Side-chain swaps in a minibinder against a Comamonas excinuclease ATPase subunit

An exposed set of strands asks a binder to satisfy backbone hydrogen bonds while also fitting the side chains around them. On this target, the excinuclease ATPase subunit from Comamonas, those side chains mix charged lysines and polar asparagines with greasy isoleucine, valine and tryptophan.

The target sequence, possibly one domain of the protein, was: MNALKYACALLLVCGSLGAAHARDTQLLVPLDEVIQMGLADGKLDGSVTFHLSGAAAPAVKEALGDDVSNKKTNGVGKDDLTACRWAALSALIAFQASAKKRGADAVVDMHSVYKGNNVKDPVNFECHAGNIVVGVALKGSYAKTR

The starting 82-residue minibinder was: MVFTIEELRELMKNIDPMMDEEEFQEIVKFLREQGGLTVETITKYLRKFVEFESEEDFELFRKELKKLAAQFLKEWNKAHGQ

Here is the predicted structure of the unmutated complex.
């Protein structure tokens, strides 16, 4: 007997109307707003700079690998833009921690890799907002520039 | 009152647009290991992978999941002659 069949009587979730209003809203959000938010909150400490692909970036002295950060955040009680900024901040925090471990002072060539699609924008990151969960999928390359 | 795998997939896509098929199969495996699909088991799963700014943020999320669950059962019962 499938355990999902027995447990379904315990789960109460909107399926039919929710499915009719299901969404994947794409937003293009300036990354610099997230960086400033993270610095103001103390979640970013300024030791690592972040540069979207095609944006001005310091010269790379040493390449220290790359990484993908897939981050999801709660969208309930927030507009999409606010939730997008939090999702991207979570990604920047992860990039900051990994950059520090590698001896990098920058993350460069940052861009969206949502569902395997490389989308490069020198100002904005790509964010996807659903009814409950909001998320980003960001790739970046660690660099020593100083 | 039996929810199909396809109804579960649709529900999960409604909750999380970033979910792919590999993630969906992990959700199914997790729910089977936890004894089935409940508000508690799906909340436990989502808390592992969704970033919350605070406990207040998580409580809003949990309340919305409960509301969606209630609405889903209401609409499911309506569609099945309840």

All structures and binding effects here are computed estimates that only experiments could confirm. Each candidate was built from the running best, initially the starting design, and compared with it.

The first candidate combined I15L in helix 1 with L65I in helix 4 and was predicted to be strongly deleterious. Binder Ile15 had rested against target Ile132 and made a backbone hydrogen bond with target Val133. Leucine kept only the former as the pose shifted. Position 65 had no steady target contact either way, although it could have affected the binder's fold.

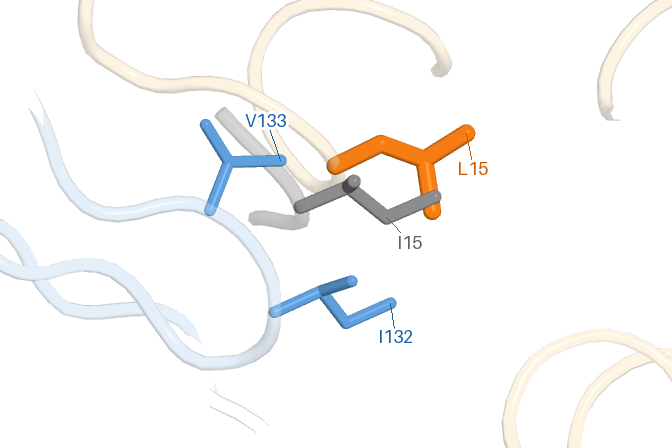
I15L beside target Ile132 and Val133, with the old side chain gray, the new one orange and target residues blue. Only one of the repeated predictions is pictured each time, with dashes for its possible hydrogen bonds; a bond that most other predictions lack is treated as absent in the text.

With D57Q and E64F, both in helix 4, predicted binding was reduced. Binder Gln57 still hydrogen-bonded to target Asn74 but lacked the aspartate's salt bridge to target Lys78, while Phe64 lay against target Val76 as glutamate had. The lost charge was a plausible cause, though it was not tested alone.

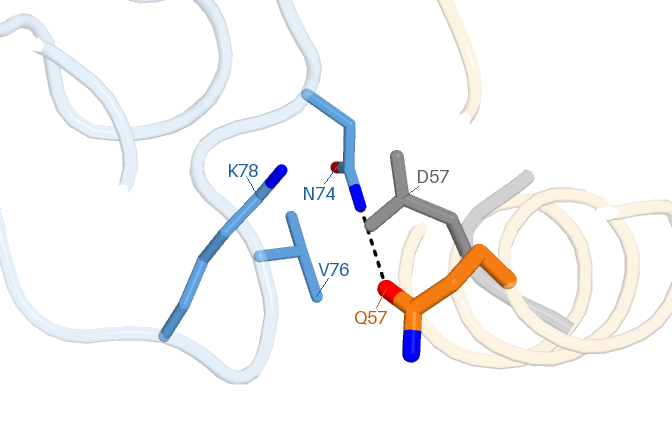
D57Q with target Asn74, Val76 and Lys78.

I15V alone was predicted to be beneficial and became the running best. Valine preserved the contacts with target Ile132 and Val133, and a shift in pose brought binder Phe61 against that same Val133. Removing one carbon while keeping the beta branch may have let the binder settle closer.

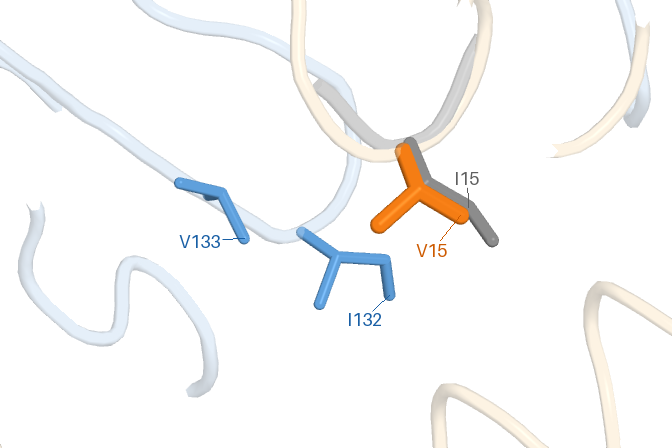
I15V with target Ile132 and Val133.

The candidate carrying V15Y and F52A was predicted to bind much more weakly. Binder Tyr15 made backbone hydrogen bonds to target Ile132 and Val133, but alanine at loop position 52 gave up the phenylalanine's contact with target Asn74. Added bulk at one site or lost bulk at the other could have been responsible.

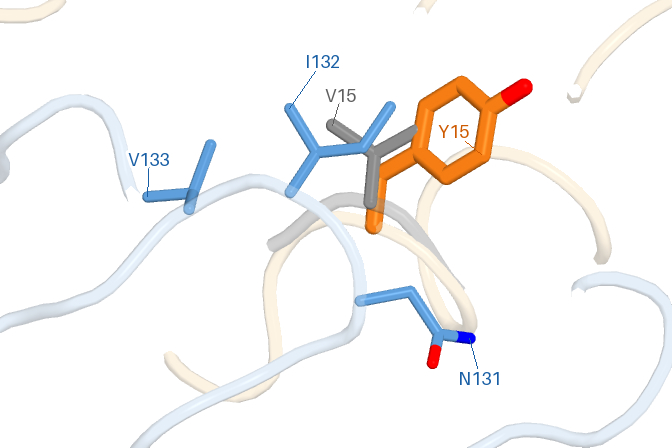
V15Y with target Asn131, Ile132 and Val133.

V50Q in a loop and W76V in helix 4 were together predicted to be damaging. Binder Gln50 stayed against target Lys72 and Thr73, and Val76 of the binder newly reached target Leu10 and Val13 in a shifted pose. These contacts did not explain the decline.

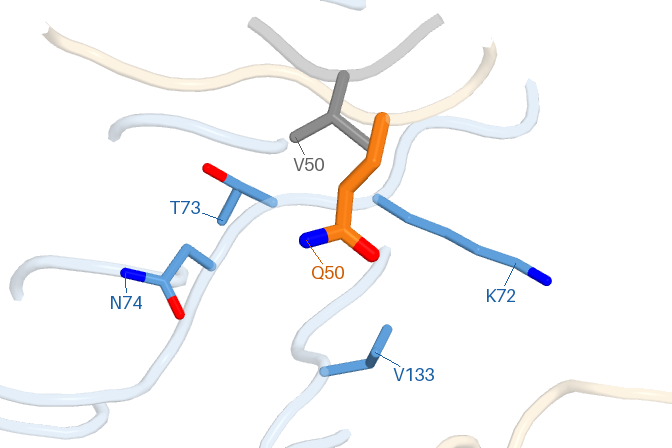
V50Q with target Lys72, Thr73, Asn74 and Val133.

V15M by itself was far inferior by the score. Its backbone still paired with the target, but the pose moved, and hydrogen bonds from binder Asn14 to target Asn131 and from binder Pro17 to target Lys115 disappeared. This suggested that a long, flexible side chain at 15 displaces its neighbours where a compact, beta-branched one fits.

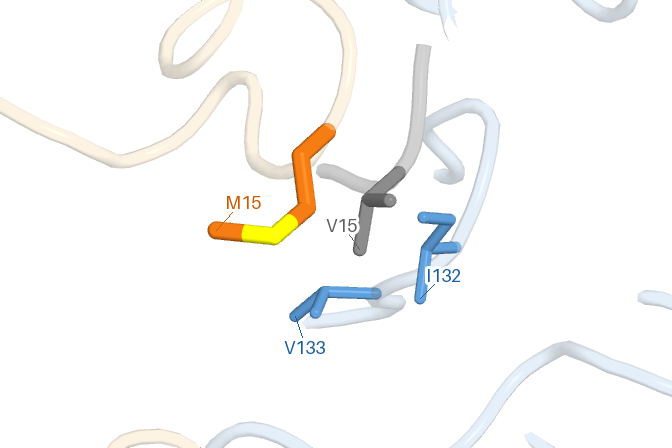
V15M near target Ile132 and Val133, with the old binder laid onto the new pose.

Predicted binding improved with E51L and F61M, and both were carried forward. In the binder loop, Leu51 retained backbone hydrogen bonds to target Lys72 and Asn74 and added contact with target Thr73, whose methyl group may suit a nonpolar neighbour. In helix 4, Met61 covered target Asn74 and Ile132 as phenylalanine had, without reaching Val133. Neither swap could be credited alone.

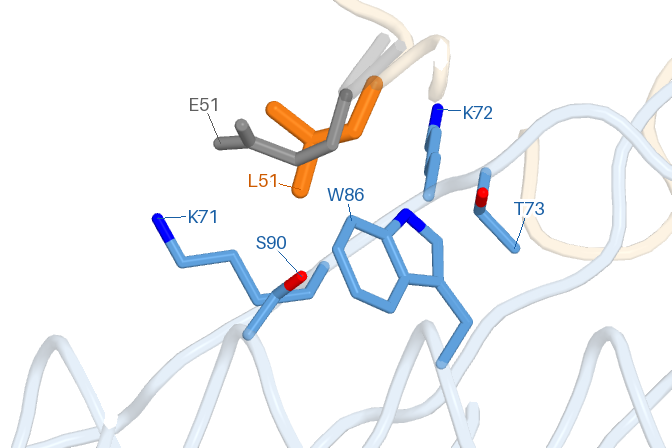
E51L with target Lys71, Lys72, Thr73, Trp86 and Ser90.

F49N and E53L came next, were predicted to be advantageous, and joined the running best. Position 49, in helix 3, only grazed target Lys72 before and after. In the following loop, Glu53 had touched target Trp86, whereas Leu53 touched both Trp86 and Lys78. Leucine plausibly suited the indole ring and the lysine's hydrocarbon stem, although F49N may have contributed.

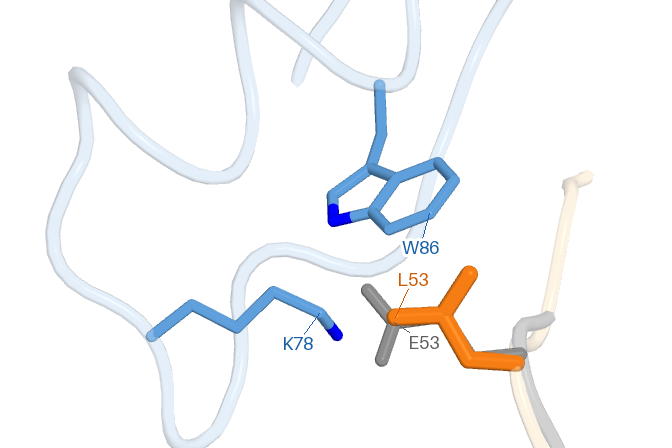
E53L with target Lys78 and Trp86.

Pairing D16F with M61F sharply reduced predicted binding. Binder loop residue Asp16 had formed a salt bridge with target Lys72, which phenylalanine could not replace, and neighbouring Val15 lost its backbone bonds to target Ile132 and Val133. Binder Phe61 regained contact with target Val133. Since earlier designs had accommodated Phe61, D16F seemed the likelier cause.

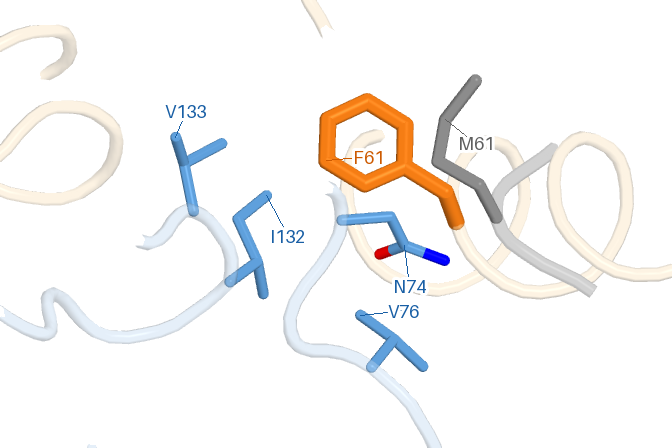
M61F with target Asn74, Val76, Ile132 and Val133.

L65V, in helix 4, was predicted to be deleterious. Valine made firmer contact with target Ile132 than leucine had, so the interface offered no clear explanation. Valine's lower helix propensity was one possibility.

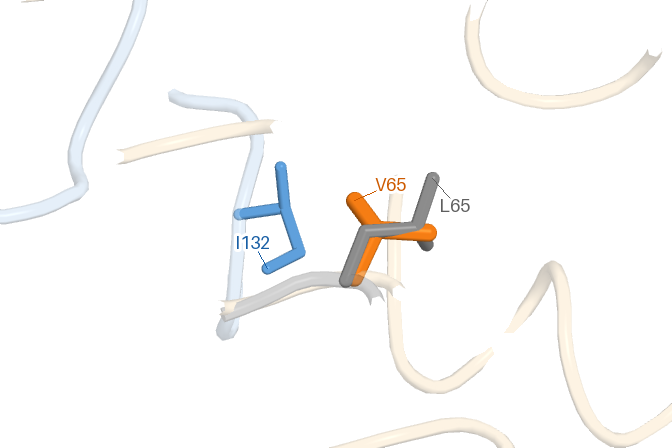
L65V with target Ile132.

The loop swap M19V was predicted to be neutral and was not kept. Methionine had only brushed target Lys115, and valine only brushed target Lys72, consistent with a peripheral position.

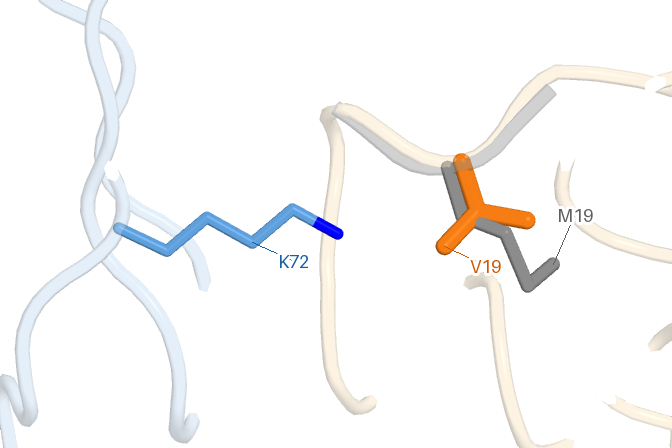
M19V with target Lys72.

V15Y with E75L was predicted to be severely damaging. Tyrosine added contact with target Asn131, but the pose shifted and binder Asn14 and Pro17 lost the same hydrogen bonds as with Met15. Leu75, in helix 4, lost the glutamate's faint contact with target Ala20 and His21. The pattern again pointed to bulk at 15, without isolating it.

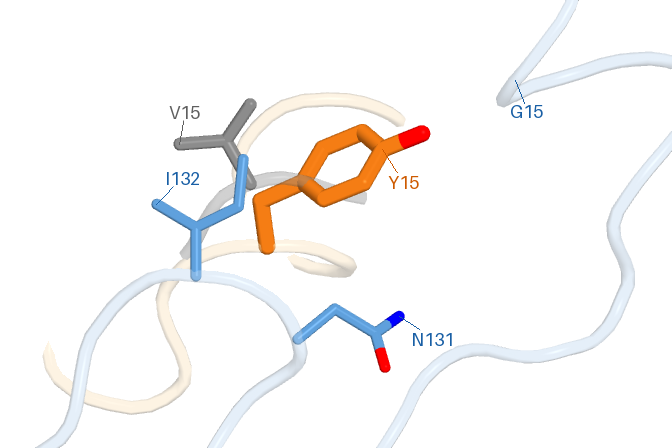
V15Y near target Gly15, Asn131 and Ile132, with the old binder laid onto the new pose.

The M18K and N49A candidate was far inferior by the score, and it could not be placed reliably on the target. Binder loop residue Met18 had nestled among target Asn70, Lys72, Tyr114, Gly135, Val136 and Ala137, while Asn49 hardly met the target. Putting a positive charge into a largely nonpolar patch beside another lysine was the probable problem, an inference from the earlier pose only.

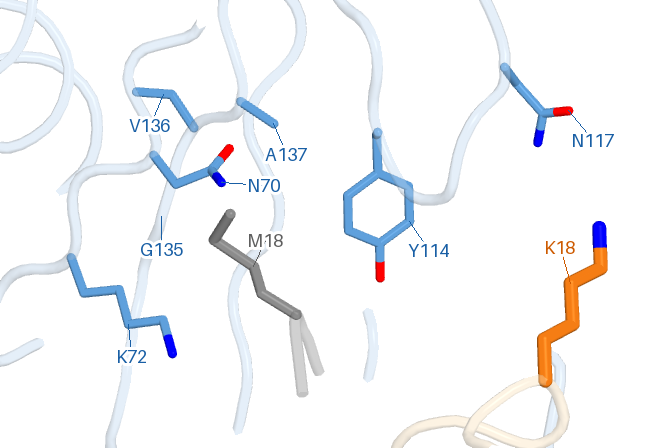
M18K laid onto the earlier design's pose, near target Asn70, Lys72, Tyr114, Gly135, Val136 and Ala137.

With D16V alone, the binder was predicted to bind more weakly. Valine still touched target Lys72 but lost the salt bridge to it, along with the contact with target Val133. Like the phenylalanine result, this suggested that the carboxylate at 16 mattered.

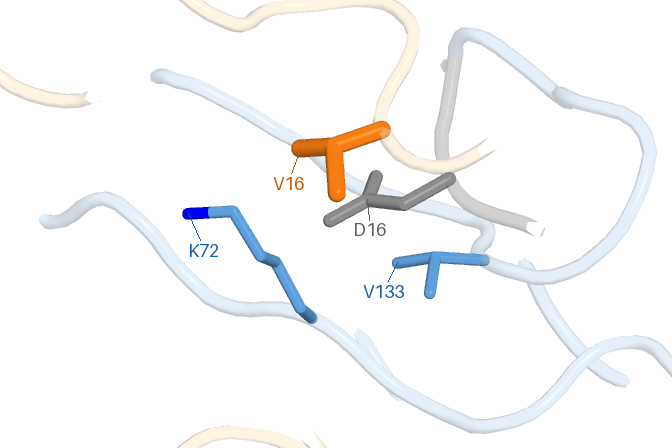
D16V with target Lys72 and Val133.

V50S plus D57P greatly reduced predicted binding. Serine only skimmed target Lys72, Thr73 and Asn74, where valine had sat firmly, and binder Leu51 lost its backbone bond to target Lys72. Proline gave up the aspartate's hydrogen bonds to target Asn74 and its salt bridge to target Lys78. Either swap could have loosened the hold on this strand.

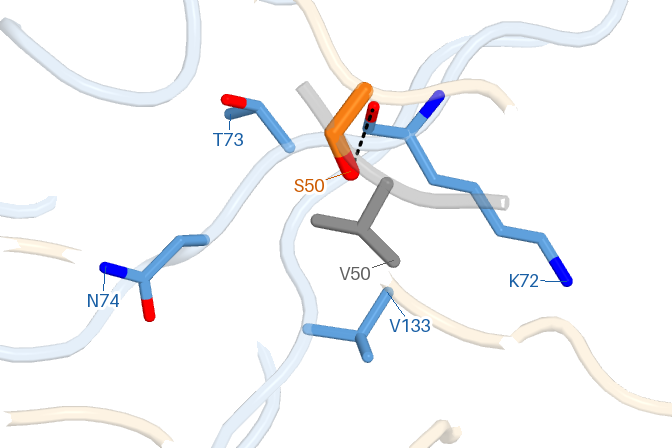
V50S with target Lys72, Thr73, Asn74 and Val133.

M61Q left predicted binding essentially unchanged, so methionine stayed. Glutamine kept the contacts with target Asn74 and Ile132, hydrogen-bonded to the former and reached target Val76. The cost of burying an amide may have offset those gains.

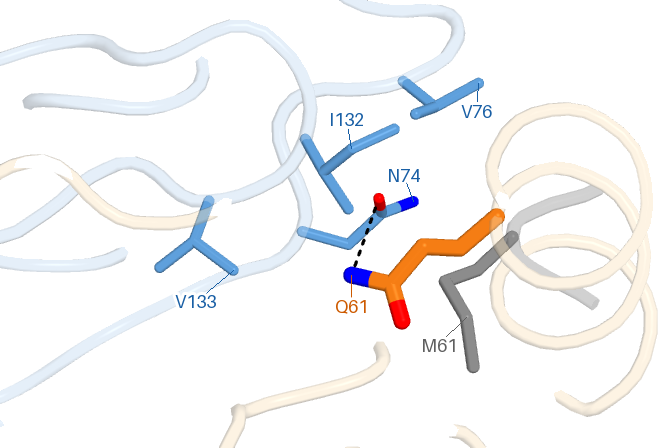
M61Q with target Asn74, Val76, Ile132 and Val133.

F52M and E75K were predicted to be tolerated but were not carried forward. Methionine took over the phenylalanine's contact with target Asn74, and lysine turned a glancing contact with target His21 into a hydrogen bond, with no evident net gain.

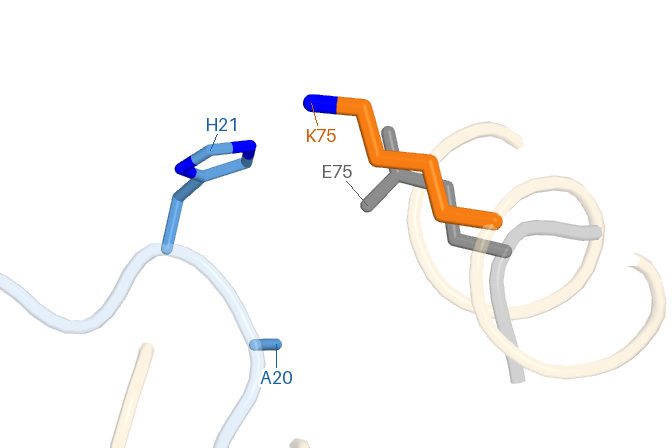
E75K with target Ala20 and His21.

P17I was predicted to be neutral, and proline was retained. Both residues at this loop position lay against target Asp24, His128, Ala129 and Gly130 and bonded through their backbone to target Tyr114 and Lys115, so the ring itself seemed dispensable.

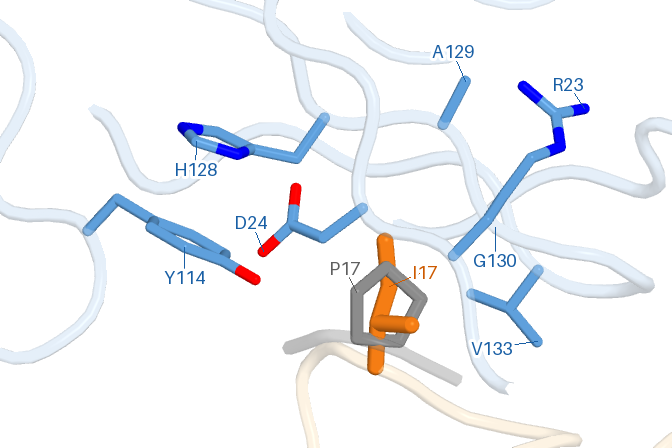
P17I with target Asp24, Tyr114, His128, Ala129 and Gly130.

The best design overall carried I15V, F49N, E51L, E53L and F61M. It had a confidently modelled interface and was predicted to bind much more tightly than the start.

Its sequence was: MVFTIEELRELMKNVDPMMDEEEFQEIVKFLREQGGLTVETITKYLRKNVLFLSEEDFELMRKELKKLAAQFLKEWNKAHGQ

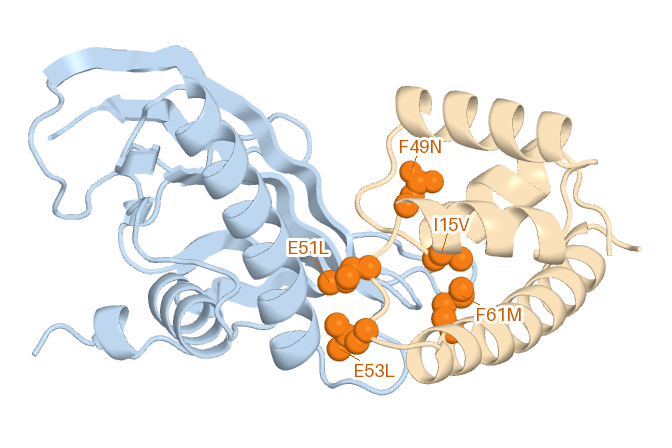
The final complex, with the target pale blue, the binder pale orange and side chains that differ from the start as orange spheres.

The predictions favored a binder that paired its backbone with the target in two places, around binder positions 15 and 51. In the first, they favored compact valine at 15 against target Ile132, aspartate at 16 for target Lys72, and methionine at 18 beside target Tyr114. In the second, on evidence from paired swaps, they favored nonpolar side chains from 50 to 53 along target Thr73, Asn74 and Trp86, backed by aspartate at 57 for target Asn74 and Lys78.

Elsewhere in the binder, position 61 accepted methionine or glutamine, 17 accepted proline or isoleucine, and 65 did better with leucine than valine. The predictions argued against long or bulky residues at 15, a positive charge at 18, removing either aspartate, and cutting 50 or 52 down to a very small side chain.